Designing a nanobody against an MpsC domain-containing protein

Target, a Na+-translocating membrane potential-generating system MpsC domain-containing protein (possibly one domain of it): MTKGQVEAQISEAISKFEFEHMGRGPERIRTIIFQDMIVIRIKGFLSVSEKSLSQTKEGVELVKRMRTALFENARDLLEETIKSVIDVDIISTYSDVSTRTGEKIIAIVADRDIEKTII

Starting binder, a 120-residue nanobody: DVQLVESGGGLVQAGGSLGLSCAASGTILNIFAAGWYRQAPGKQREMVATSFSDGSTIYADSAKGRFTISRDNAKNTVYLQMNSLKPEDTAVYYCNYYITDSGGGIDDYWGQGTQVTVSS

The predicted pose of the binder on its target:
């Protein structure tokens, strides 16, 4: 498989998870693999209600706190999903949402250079 | 670019049936998912049904048992057969495609919408 095909498989797996658990798909997902890192960008992640709540500083804090908690609950499943596509161990995973754009970013650090594991 | 064309909407009496179709044309590498959403006046758009490239399907609870999604991959067309229609099914129905590009991304594409009205 090419690097682009592996990136696409990760994007598909994450997108299907969003369909199953959010009741809708994202607007756009893009996955980029660079050395030992995977960066996933999810456009259209925040709901209309979350964007509306984010019009105040207090609302932004609530949305970010909620999304951090939900991410922590889903961390193991996310890591299992990534490992189903690429044969690596995951050292660390990071996530945040932009309340200005409604976009989510996920960064994943693997135990080795992922690009070198792809045929 | 990708163009989606929906058809099949209209007016039907409660208990009736309608079939919707949505054909995709343009540059299409891989259709990951194709499906239908609806939006009633004053409500948020909601998923009705989605068919994935692996053959699996997801239905909203309100659609289960009454609606059937299907695809013709040769024609890049997705269908929604709606049976036992209720006035609550009145909405604009949108087809939606998720197409994988060569750079590891998936983009969504939307049709223009077709009105379905179910009279009591």
């Amino acid at each position: 498989m090419t690097k682009g095909q592996v990136e696409a498989q990760i994007s598909e797996a994450i997108s299907k998870f969003e369909f199953e658990h959010m009741g809708r798909g994202p607007e756009r997902i893009r996955t980029i693999i660079f050395q030992d890192m995977i960066v996933i960008r999810i456009k259209g992640f925040l709901s209309v209600s979350e964007k509306s709540l984010s019009q105040t500083k207090e609302g932004v804090e609530l949305v970010k706190r909620m999304r951090t908690a939900l991410f922590e609950n889903a961390r193991d499943l996310l890591e299992e999903t990534i490992k189903s596509v690429i044969d690596v161990d995951i050292i660390s995973t990071y996530s945040d949402v932009s309340t200005r754009t409604g976009e989510k970013i996920i960064a994943i650090v693997a135990d080795r250079d992922i690009e070198k594991t792809i045929i | 670019d990708v163009q989606l064309v929906e058809s099949g909407g209209g007016l039907v009496q409660a208990g009736g049936s309608l079939g919707l179709s949505c054909a995709a044309s343009g540059t299409i590498l891989n259709i990951f998912a194709a499906g239908w959403y609806r939006q009633a006046p004053g409500k948020q758009r909601e998923m009705v049904a989605t068919s994935f490239s692996d053959g699996s399907t997801i239905y909203a609870d309100s659609a289960k048992g009454r609606f059937t999604i299907s695809r013709d991959n040769a024609k890049n067309t997705v269908y929604l057969q709606m049976n036992s229609l209720k006035p609550e099914d009145t909405a604009v129905y949108y087809c939606n495609y998720y197409i994988t590009d060569s750079g590891g991304g998936i983009d969504d594409y939307w049709g223009q919408g077709t009105q379905v009205t179910v009279s009591s």

In the starting model, the site combined a target helix carrying Ser11, Glu12, Ser15, Lys16 and Phe19, a loop from Gly23 to Pro26, and a strand from Glu27 to Thr31. The binder's CDR1 and CDR2 loops faced the helix, its framework reached the loop, and its CDR3 ran along the strand, making backbone hydrogen bonds. Residues are numbered sequentially along each chain, without an antibody numbering scheme.

All structures, and all judgments of whether a change strengthened, weakened or preserved binding, were computed rather than measured. Each round applied one or more replacements to the best design so far, called the template.

1. When the binder underwent p.Thr50Ile in CDR2, its complex with the target was predicted to form far less readily. Both threonine and isoleucine rested against target Phe19, but binder Met47 lost its contact with that ring, while binder Thr100 gained one with target Ala8. The extra bulk may have disturbed the fit around Phe19, even though a more hydrophobic side chain would normally suit an aromatic neighbour.

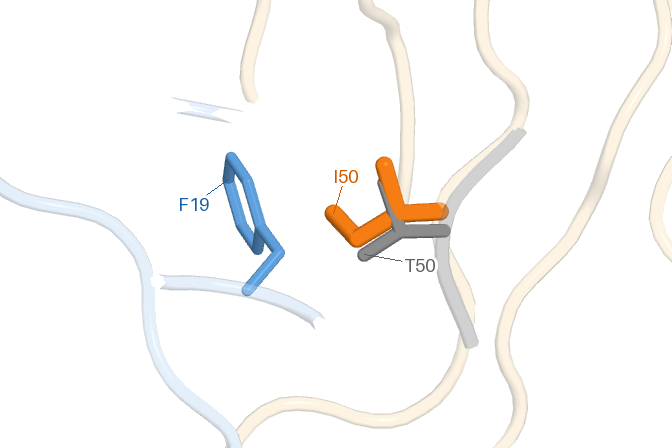
The p.Thr50Ile replacement beside target Phe19, with the old side chain gray, the new one orange and target residues blue. Dashes in these pictures mark polar contacts in a single prediction; the description keeps to bonds found in a majority of the models.

2. The variant with p.Asp54Asn and p.Ser56Gly in CDR2 and p.Asp107Ile in CDR3 seemed, in the model, to bind less strongly than the template. Target Lys16 lost its salt bridge to binder Asp54 and its hydrogen bond to Ser56. Binder Ile107 still lay against target Arg28 but could not pair with its charge. Depriving two basic residues of polar partners was a plausible cause, though no single replacement could be blamed.

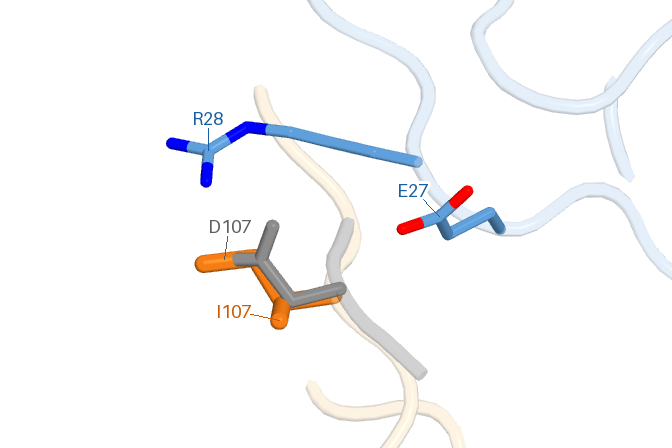
The p.Asp107Ile replacement with target Glu27 and Arg28.

3. In predicted binding, p.Asp108Thr in CDR3 made the binder superior to the template. Aspartate had placed a negative charge near target Glu27, whereas neutral threonine hydrogen-bonded to the backbone of target Pro26 and Glu27. Relief of that repulsion probably outweighed two losses, the contact of binder Met47 with target Phe19 and the hydrogen bond from binder Tyr98 to target Gly25. This variant became the template.

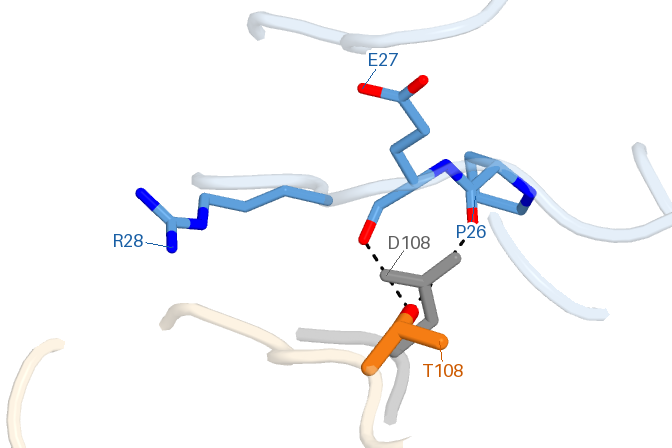
The p.Asp108Thr replacement with target Pro26, Glu27 and Arg28.

4. With p.Ile106Phe in CDR3, the modelled interaction suffered greatly. Isoleucine had fitted against target Ser11, Glu12 and Ile29 while its backbone paired with that of Ile29. Phenylalanine kept only the helix contacts, and binder Asn30 and Thr100 both lost hydrogen bonds to target Glu12. The ring was probably too large for the space between helix and strand.

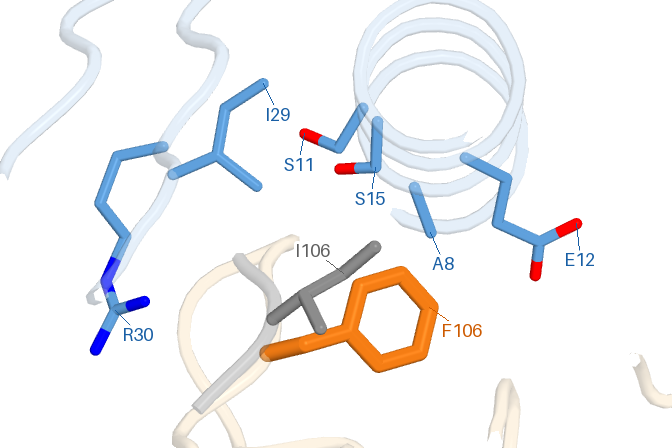
The p.Ile106Phe replacement among target residues including Ser11, Glu12 and Ile29.

5. When the binder received p.Thr50Tyr in CDR2 with p.Tyr98Leu and p.Gly104Gln in CDR3, the complex was expected to form far less readily. Binder Tyr50 and Leu98 both touched target Phe19, but leucine lacked the contacts that Tyr98 had made with target Gly25 and Pro26. Binder Thr108 also lost its hydrogen bond to Pro26. Binder Gln104 kept its backbone bonds and added a hydrogen bond to target Glu7. A looser hold on the target loop may have outweighed the gains, although the three effects could not be separated.

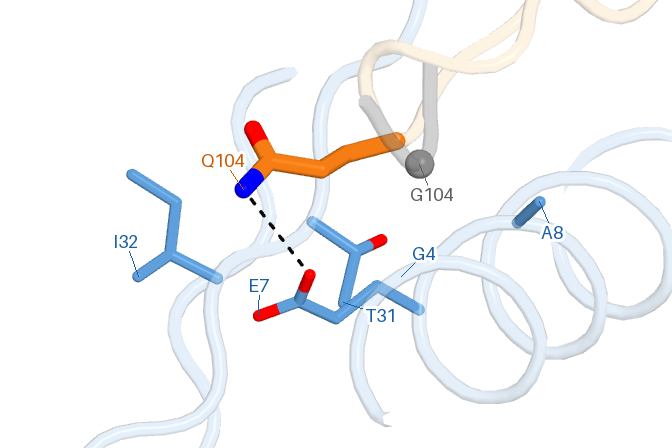
The p.Gly104Gln replacement near target residues including Glu7 and Thr31.

6. The p.Phe52Tyr variant appeared, by computation, to bind far less strongly than the template. This CDR2 phenylalanine had lain against target Lys16 and Phe19. The variant could not be placed reliably on the target, so there were no new contacts to examine. One possibility is that the added hydroxyl found neither room nor a hydrogen-bond partner.

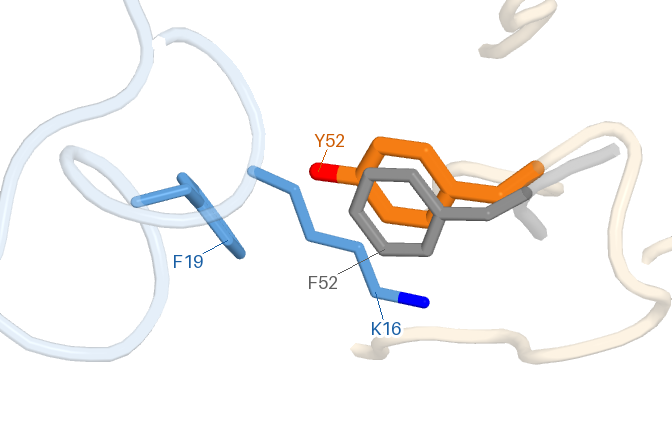
The p.Phe52Tyr replacement with target Lys16 and Phe19.

7. Together, p.Phe32Val in CDR1, p.Thr50Ser in CDR2 and p.Asp107Tyr in CDR3 made the binder far inferior to the template in predicted binding. No trustworthy arrangement of the complex emerged. The replacements shrank two side chains that had met the target helix and removed the charge that had paired with target Arg28, and any of these changes could have contributed.

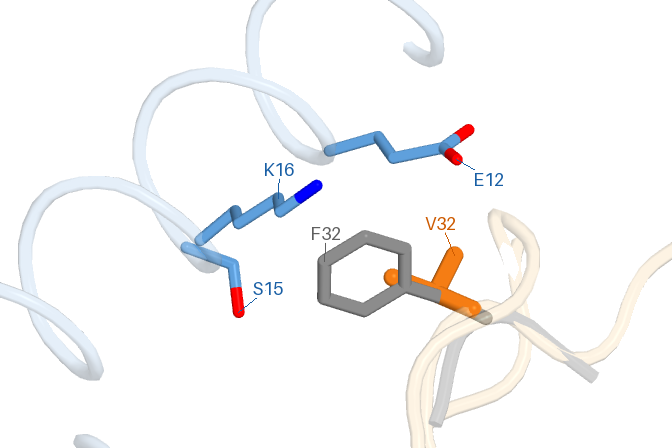
The p.Phe32Val replacement with target Glu12, Ser15 and Lys16.

8. With p.Phe32Trp, the predicted interaction benefited. Phenylalanine had covered target Glu12, Ser15 and Lys16, and the larger indole kept those contacts while extending to Phe19. Broader coverage of the helix apparently more than repaid the loss of binder Asn30's hydrogen bond to target Glu12 and of binder Tyr98's contact with target Pro26. The template now carried both Trp32 and Thr108.

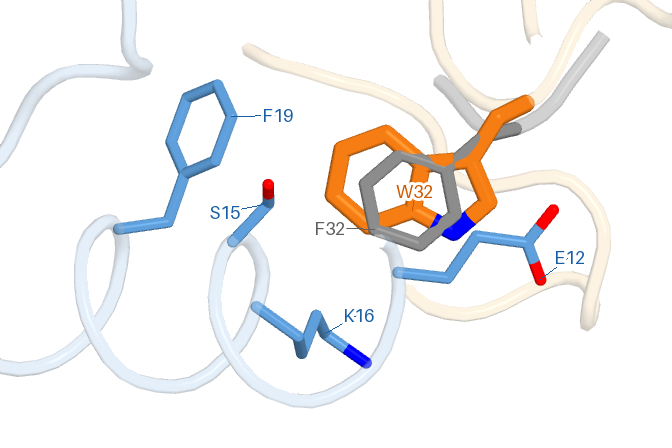
The p.Phe32Trp replacement with target Glu12, Ser15, Lys16 and Phe19.

9. When the binder underwent p.Trp32Asn, the complex was predicted to form less readily. Asparagine touched target Glu12 and hydrogen-bonded to Ser15, but no longer reached Lys16 or Phe19. Binder Asn30 and Tyr98 recovered hydrogen bonds, while Ile106 and Thr108 lost contacts with the target strand. The added polar bonds seemed a poor substitute for a broad aromatic face.

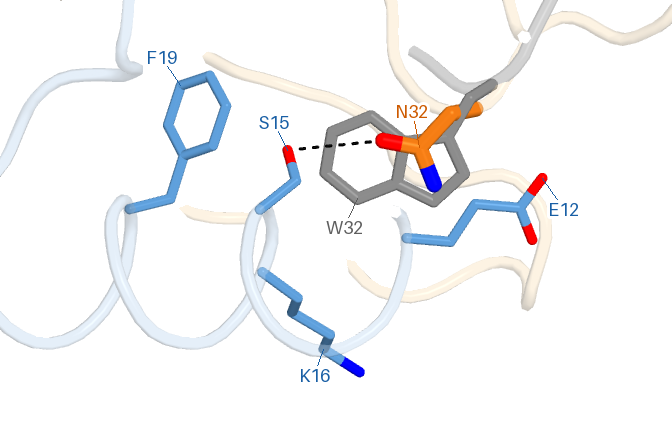
The p.Trp32Asn replacement with target Glu12, Ser15, Lys16 and Phe19.

10. The p.Gly103Leu variant seemed, in the model, to bind less strongly than the template. This CDR3 position hydrogen-bonded to target Arg30 through its backbone, and leucine preserved that bond. The only loss lay elsewhere, between binder framework residue Gln44 and target Val48, so the local contacts did not explain the result.

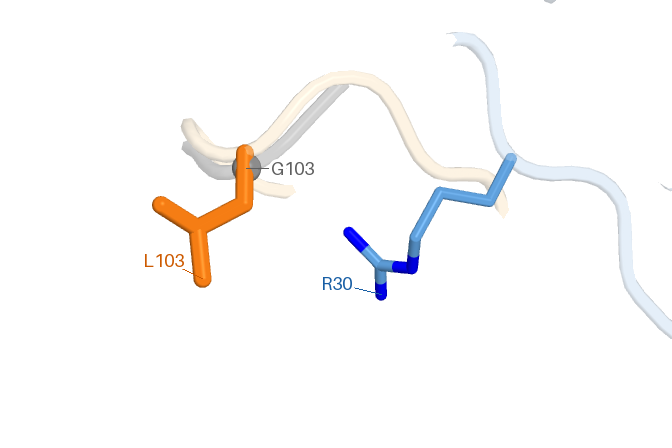
The p.Gly103Leu replacement beside target Arg30.

11. In computed binding, p.Phe52Leu left the binder far inferior to the template. Leucine stayed against target Lys16 but lost Phe19. The hydrogen bond from binder Ser56 to Lys16 also disappeared, as did the backbone pairing of binder Thr108 with target Glu27. Together with round 6, this suggested that the position needed both the reach of a phenyl ring and its nonpolar tip.

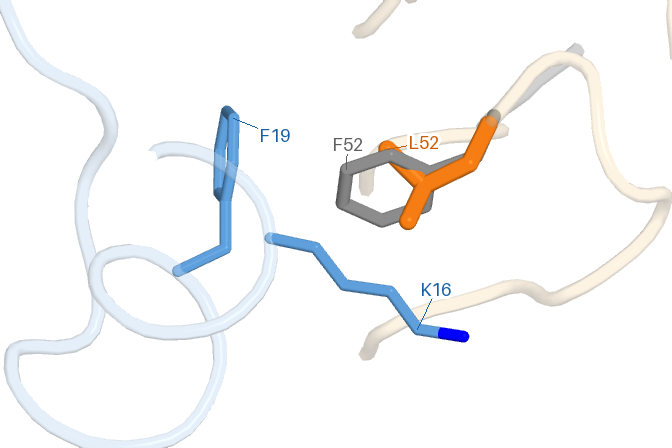
The p.Phe52Leu replacement with target Lys16 and Phe19.

12. With p.Trp32Leu, the modelled interaction suffered severely. Tryptophan had spanned the target helix from Glu12 to Phe19, whereas the leucine variant found no dependable binding position. Since polar asparagine had been less damaging, hydrophobicity alone was evidently insufficient here, and a flat ring probably suited the surface better than a branched chain.

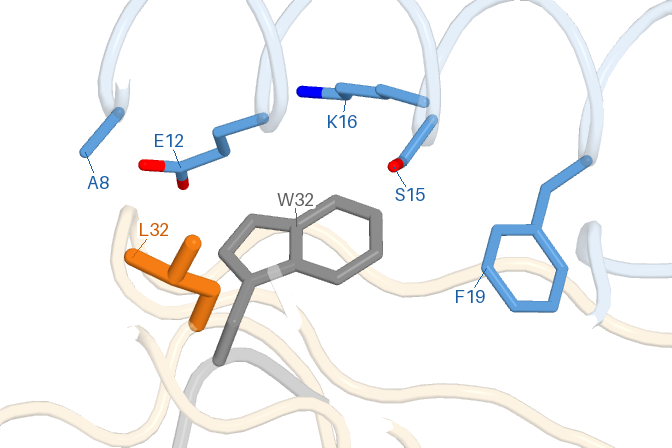
The p.Trp32Leu replacement near target residues including Glu12, Ser15, Lys16 and Phe19.

13. After p.Thr50Leu, the complex was expected to form far less readily. Threonine had sat against target Phe19, but the variant's placement was too uncertain to show what leucine did. As with isoleucine in round 1, a larger hydrophobic side chain fared badly, which suggested limited room or a role for the threonine hydroxyl.

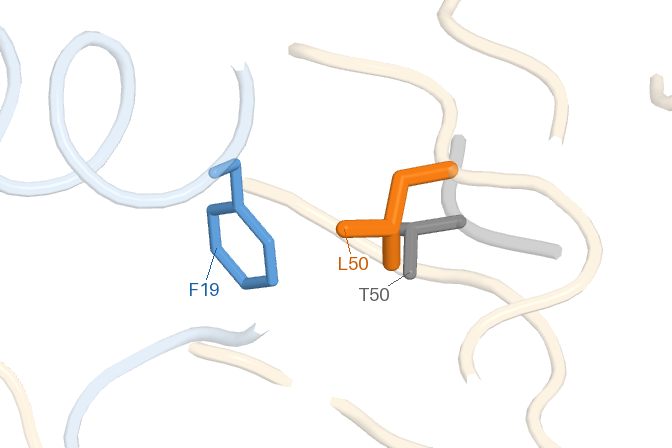
The p.Thr50Leu replacement beside target Phe19.

14. The variant combining p.Ile58Thr in CDR2 with p.Tyr98Met and p.Gly103Leu in CDR3 was predicted to bind far less strongly than the template. Binder position 58 lost its hold on target Phe19 and Glu20. Binder Met98 still met Phe19 but touched target Pro26 in place of Gly25, and binder Leu103 kept the backbone bond to target Arg30. Poorer packing around Phe19 and the adjoining loop was a possible cause, but this round could not apportion the loss.

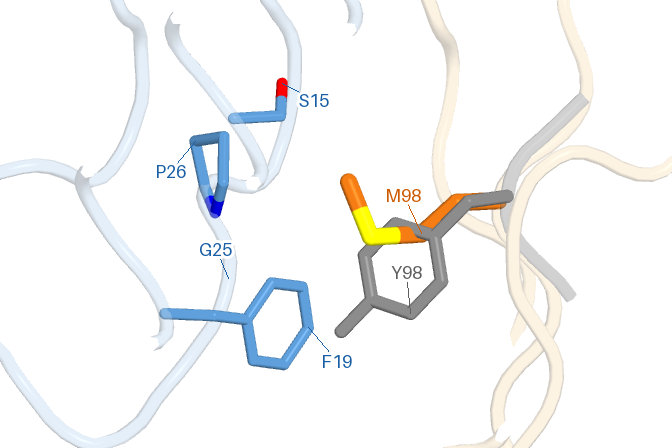
The p.Tyr98Met replacement with target Ser15, Phe19, Gly25 and Pro26.

15. In predicted binding, p.Ile106Trp made the binder far inferior to the template. Isoleucine had nestled between target Ser11, Glu12 and Ile29, and with tryptophan no credible complex was obtained. Both aromatic residues tried here had now done badly, supporting the inference that this space accepted only a compact side chain.

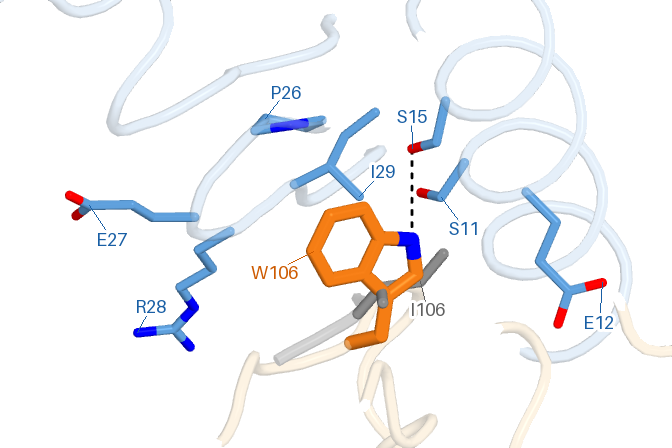
The p.Ile106Trp replacement among target residues including Ser11, Glu12 and Ile29.

16. With p.Ile28Ser in CDR1, p.Ile58Thr and p.Gly103Leu, the computed interaction benefited. Binder position 28 made no lasting target contact before or after. Binder Thr58 only grazed target Phe19, where isoleucine had pressed against Phe19 and Glu20, and binder Leu103 retained the backbone bond to target Arg30. These contacts did not explain the gain, especially as p.Gly103Leu alone had been unfavorable. The contrast with round 14 pointed to a benefit from Ser28, from keeping Tyr98, or from both, but neither was isolated. All three replacements entered the template.

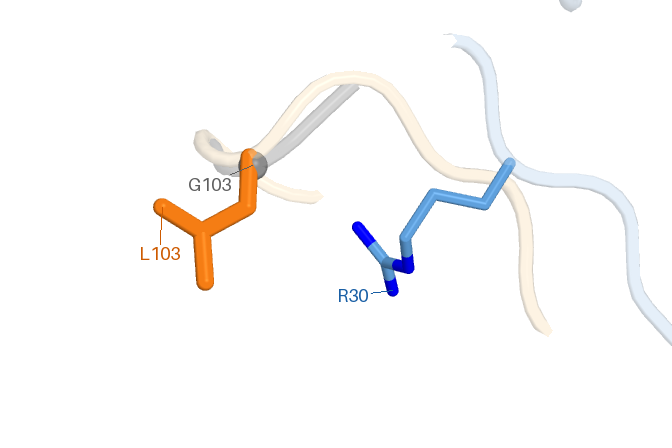
The p.Gly103Leu replacement with target Arg30.

17. When the binder underwent p.Gly105Ser in CDR3, the complex was predicted to form less readily. Glycine had only brushed target Ser11, Ile29 and Arg30. Serine settled against Arg30, but the salt bridge between that arginine and binder Asp101 was lost. The new contact seemed to have displaced a more valuable one.

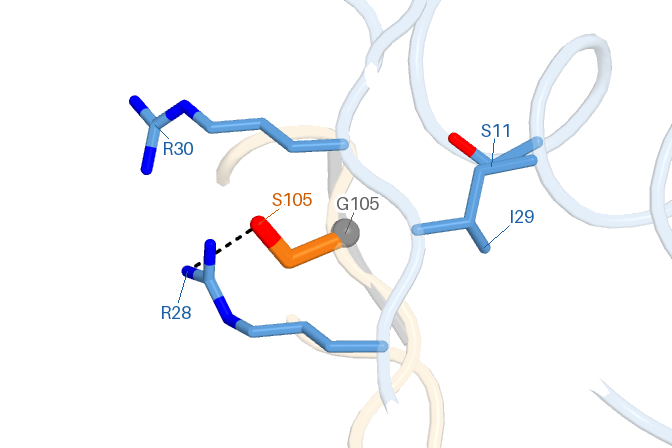
The p.Gly105Ser replacement with target Ser11, Arg28, Ile29 and Arg30.

18. The p.Ser102Thr variant appeared, by computation, to bind about as strongly as the template. Both side chains at this CDR3 position made only glancing contact with target Gly4, so the extra methyl group presumably had little to gain or disturb. The template kept Ser102.

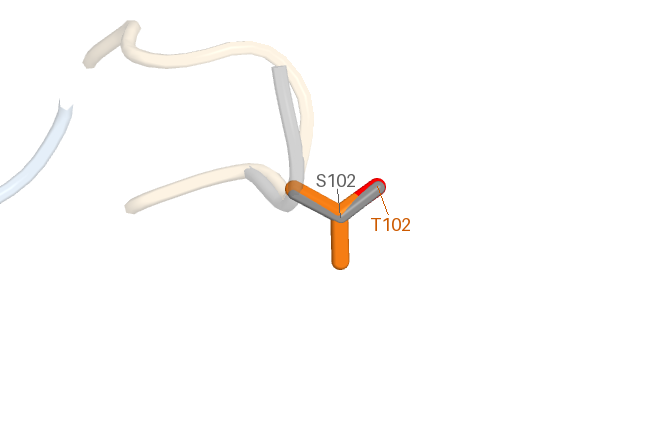
The p.Ser102Thr replacement, with no target residue near enough to be drawn.

19. In modelled binding, the CDR3 combination p.Gly104Phe, p.Asp107Tyr and p.Thr108Ile made the binder far inferior to the template. The original residues had supplied, respectively, backbone bonds to target Ser11 and Thr31, a salt bridge to Arg28, and hydrogen bonds to Pro26 and Glu27. The variant had no reliable placement. Added bulk and lost polar groups may have disrupted the pairing along the target strand, though each replacement's share remained unknown.

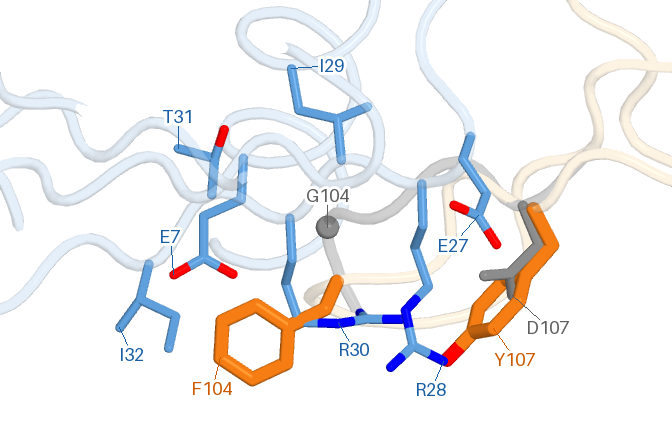
The p.Gly104Phe and p.Asp107Tyr replacements, laid onto the template's pose, near target residues including Glu7, Arg28 and Thr31.

The best design overall came from round 16: DVQLVESGGGLVQAGGSLGLSCAASGTSLNIWAAGWYRQAPGKQREMVATSFSDGSTTYADSAKGRFTISRDNAKNTVYLQMNSLKPEDTAVYYCNYYITDSLGGIDTYWGQGTQVTVSS

It carried p.Ile28Ser, p.Phe32Trp, p.Ile58Thr, p.Gly103Leu and p.Asp108Thr. Its predicted binding was far better than that of the starting nanobody, and its interface was modelled with confidence.

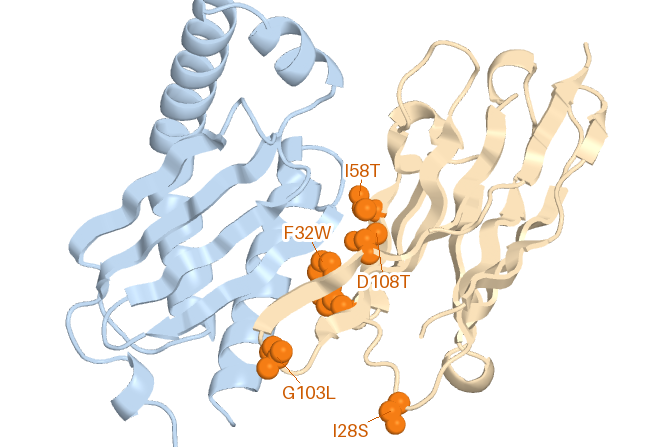
The whole final complex, with the target pale blue, the binder pale orange and the side chains that differ from the start as orange spheres.

Against the target helix, the predictions favored closely fitted aromatic side chains around Lys16 and Phe19. Binder position 32 did best with tryptophan, position 52 with phenylalanine, and position 50 with a small threonine. Binder Tyr98 linked Phe19 to the target loop, although it was changed only in combinations. Along the target strand, the predictions favored a CDR3 that kept its backbone hydrogen bonds at positions 104, 106 and 108, with a compact isoleucine at 106 and a neutral, hydrogen-bonding threonine at 108.

Around this core, the favored design gave the target's charges polar partners: binder Asp54 and Ser56 for target Lys16, binder Asp101 for target Arg30, binder Asp107 for target Arg28, and binder Thr100 for target Glu12. The binder's framework residues Tyr37 and Gln44 added contacts but were never varied. The predictions argued against an acid beside target Glu27 and, in the binder, against aromatic bulk at 106, larger hydrophobic residues at 50, loss of the ring at 32 or 52, a hydroxyl on the ring at 52, and even a small serine in place of Gly105.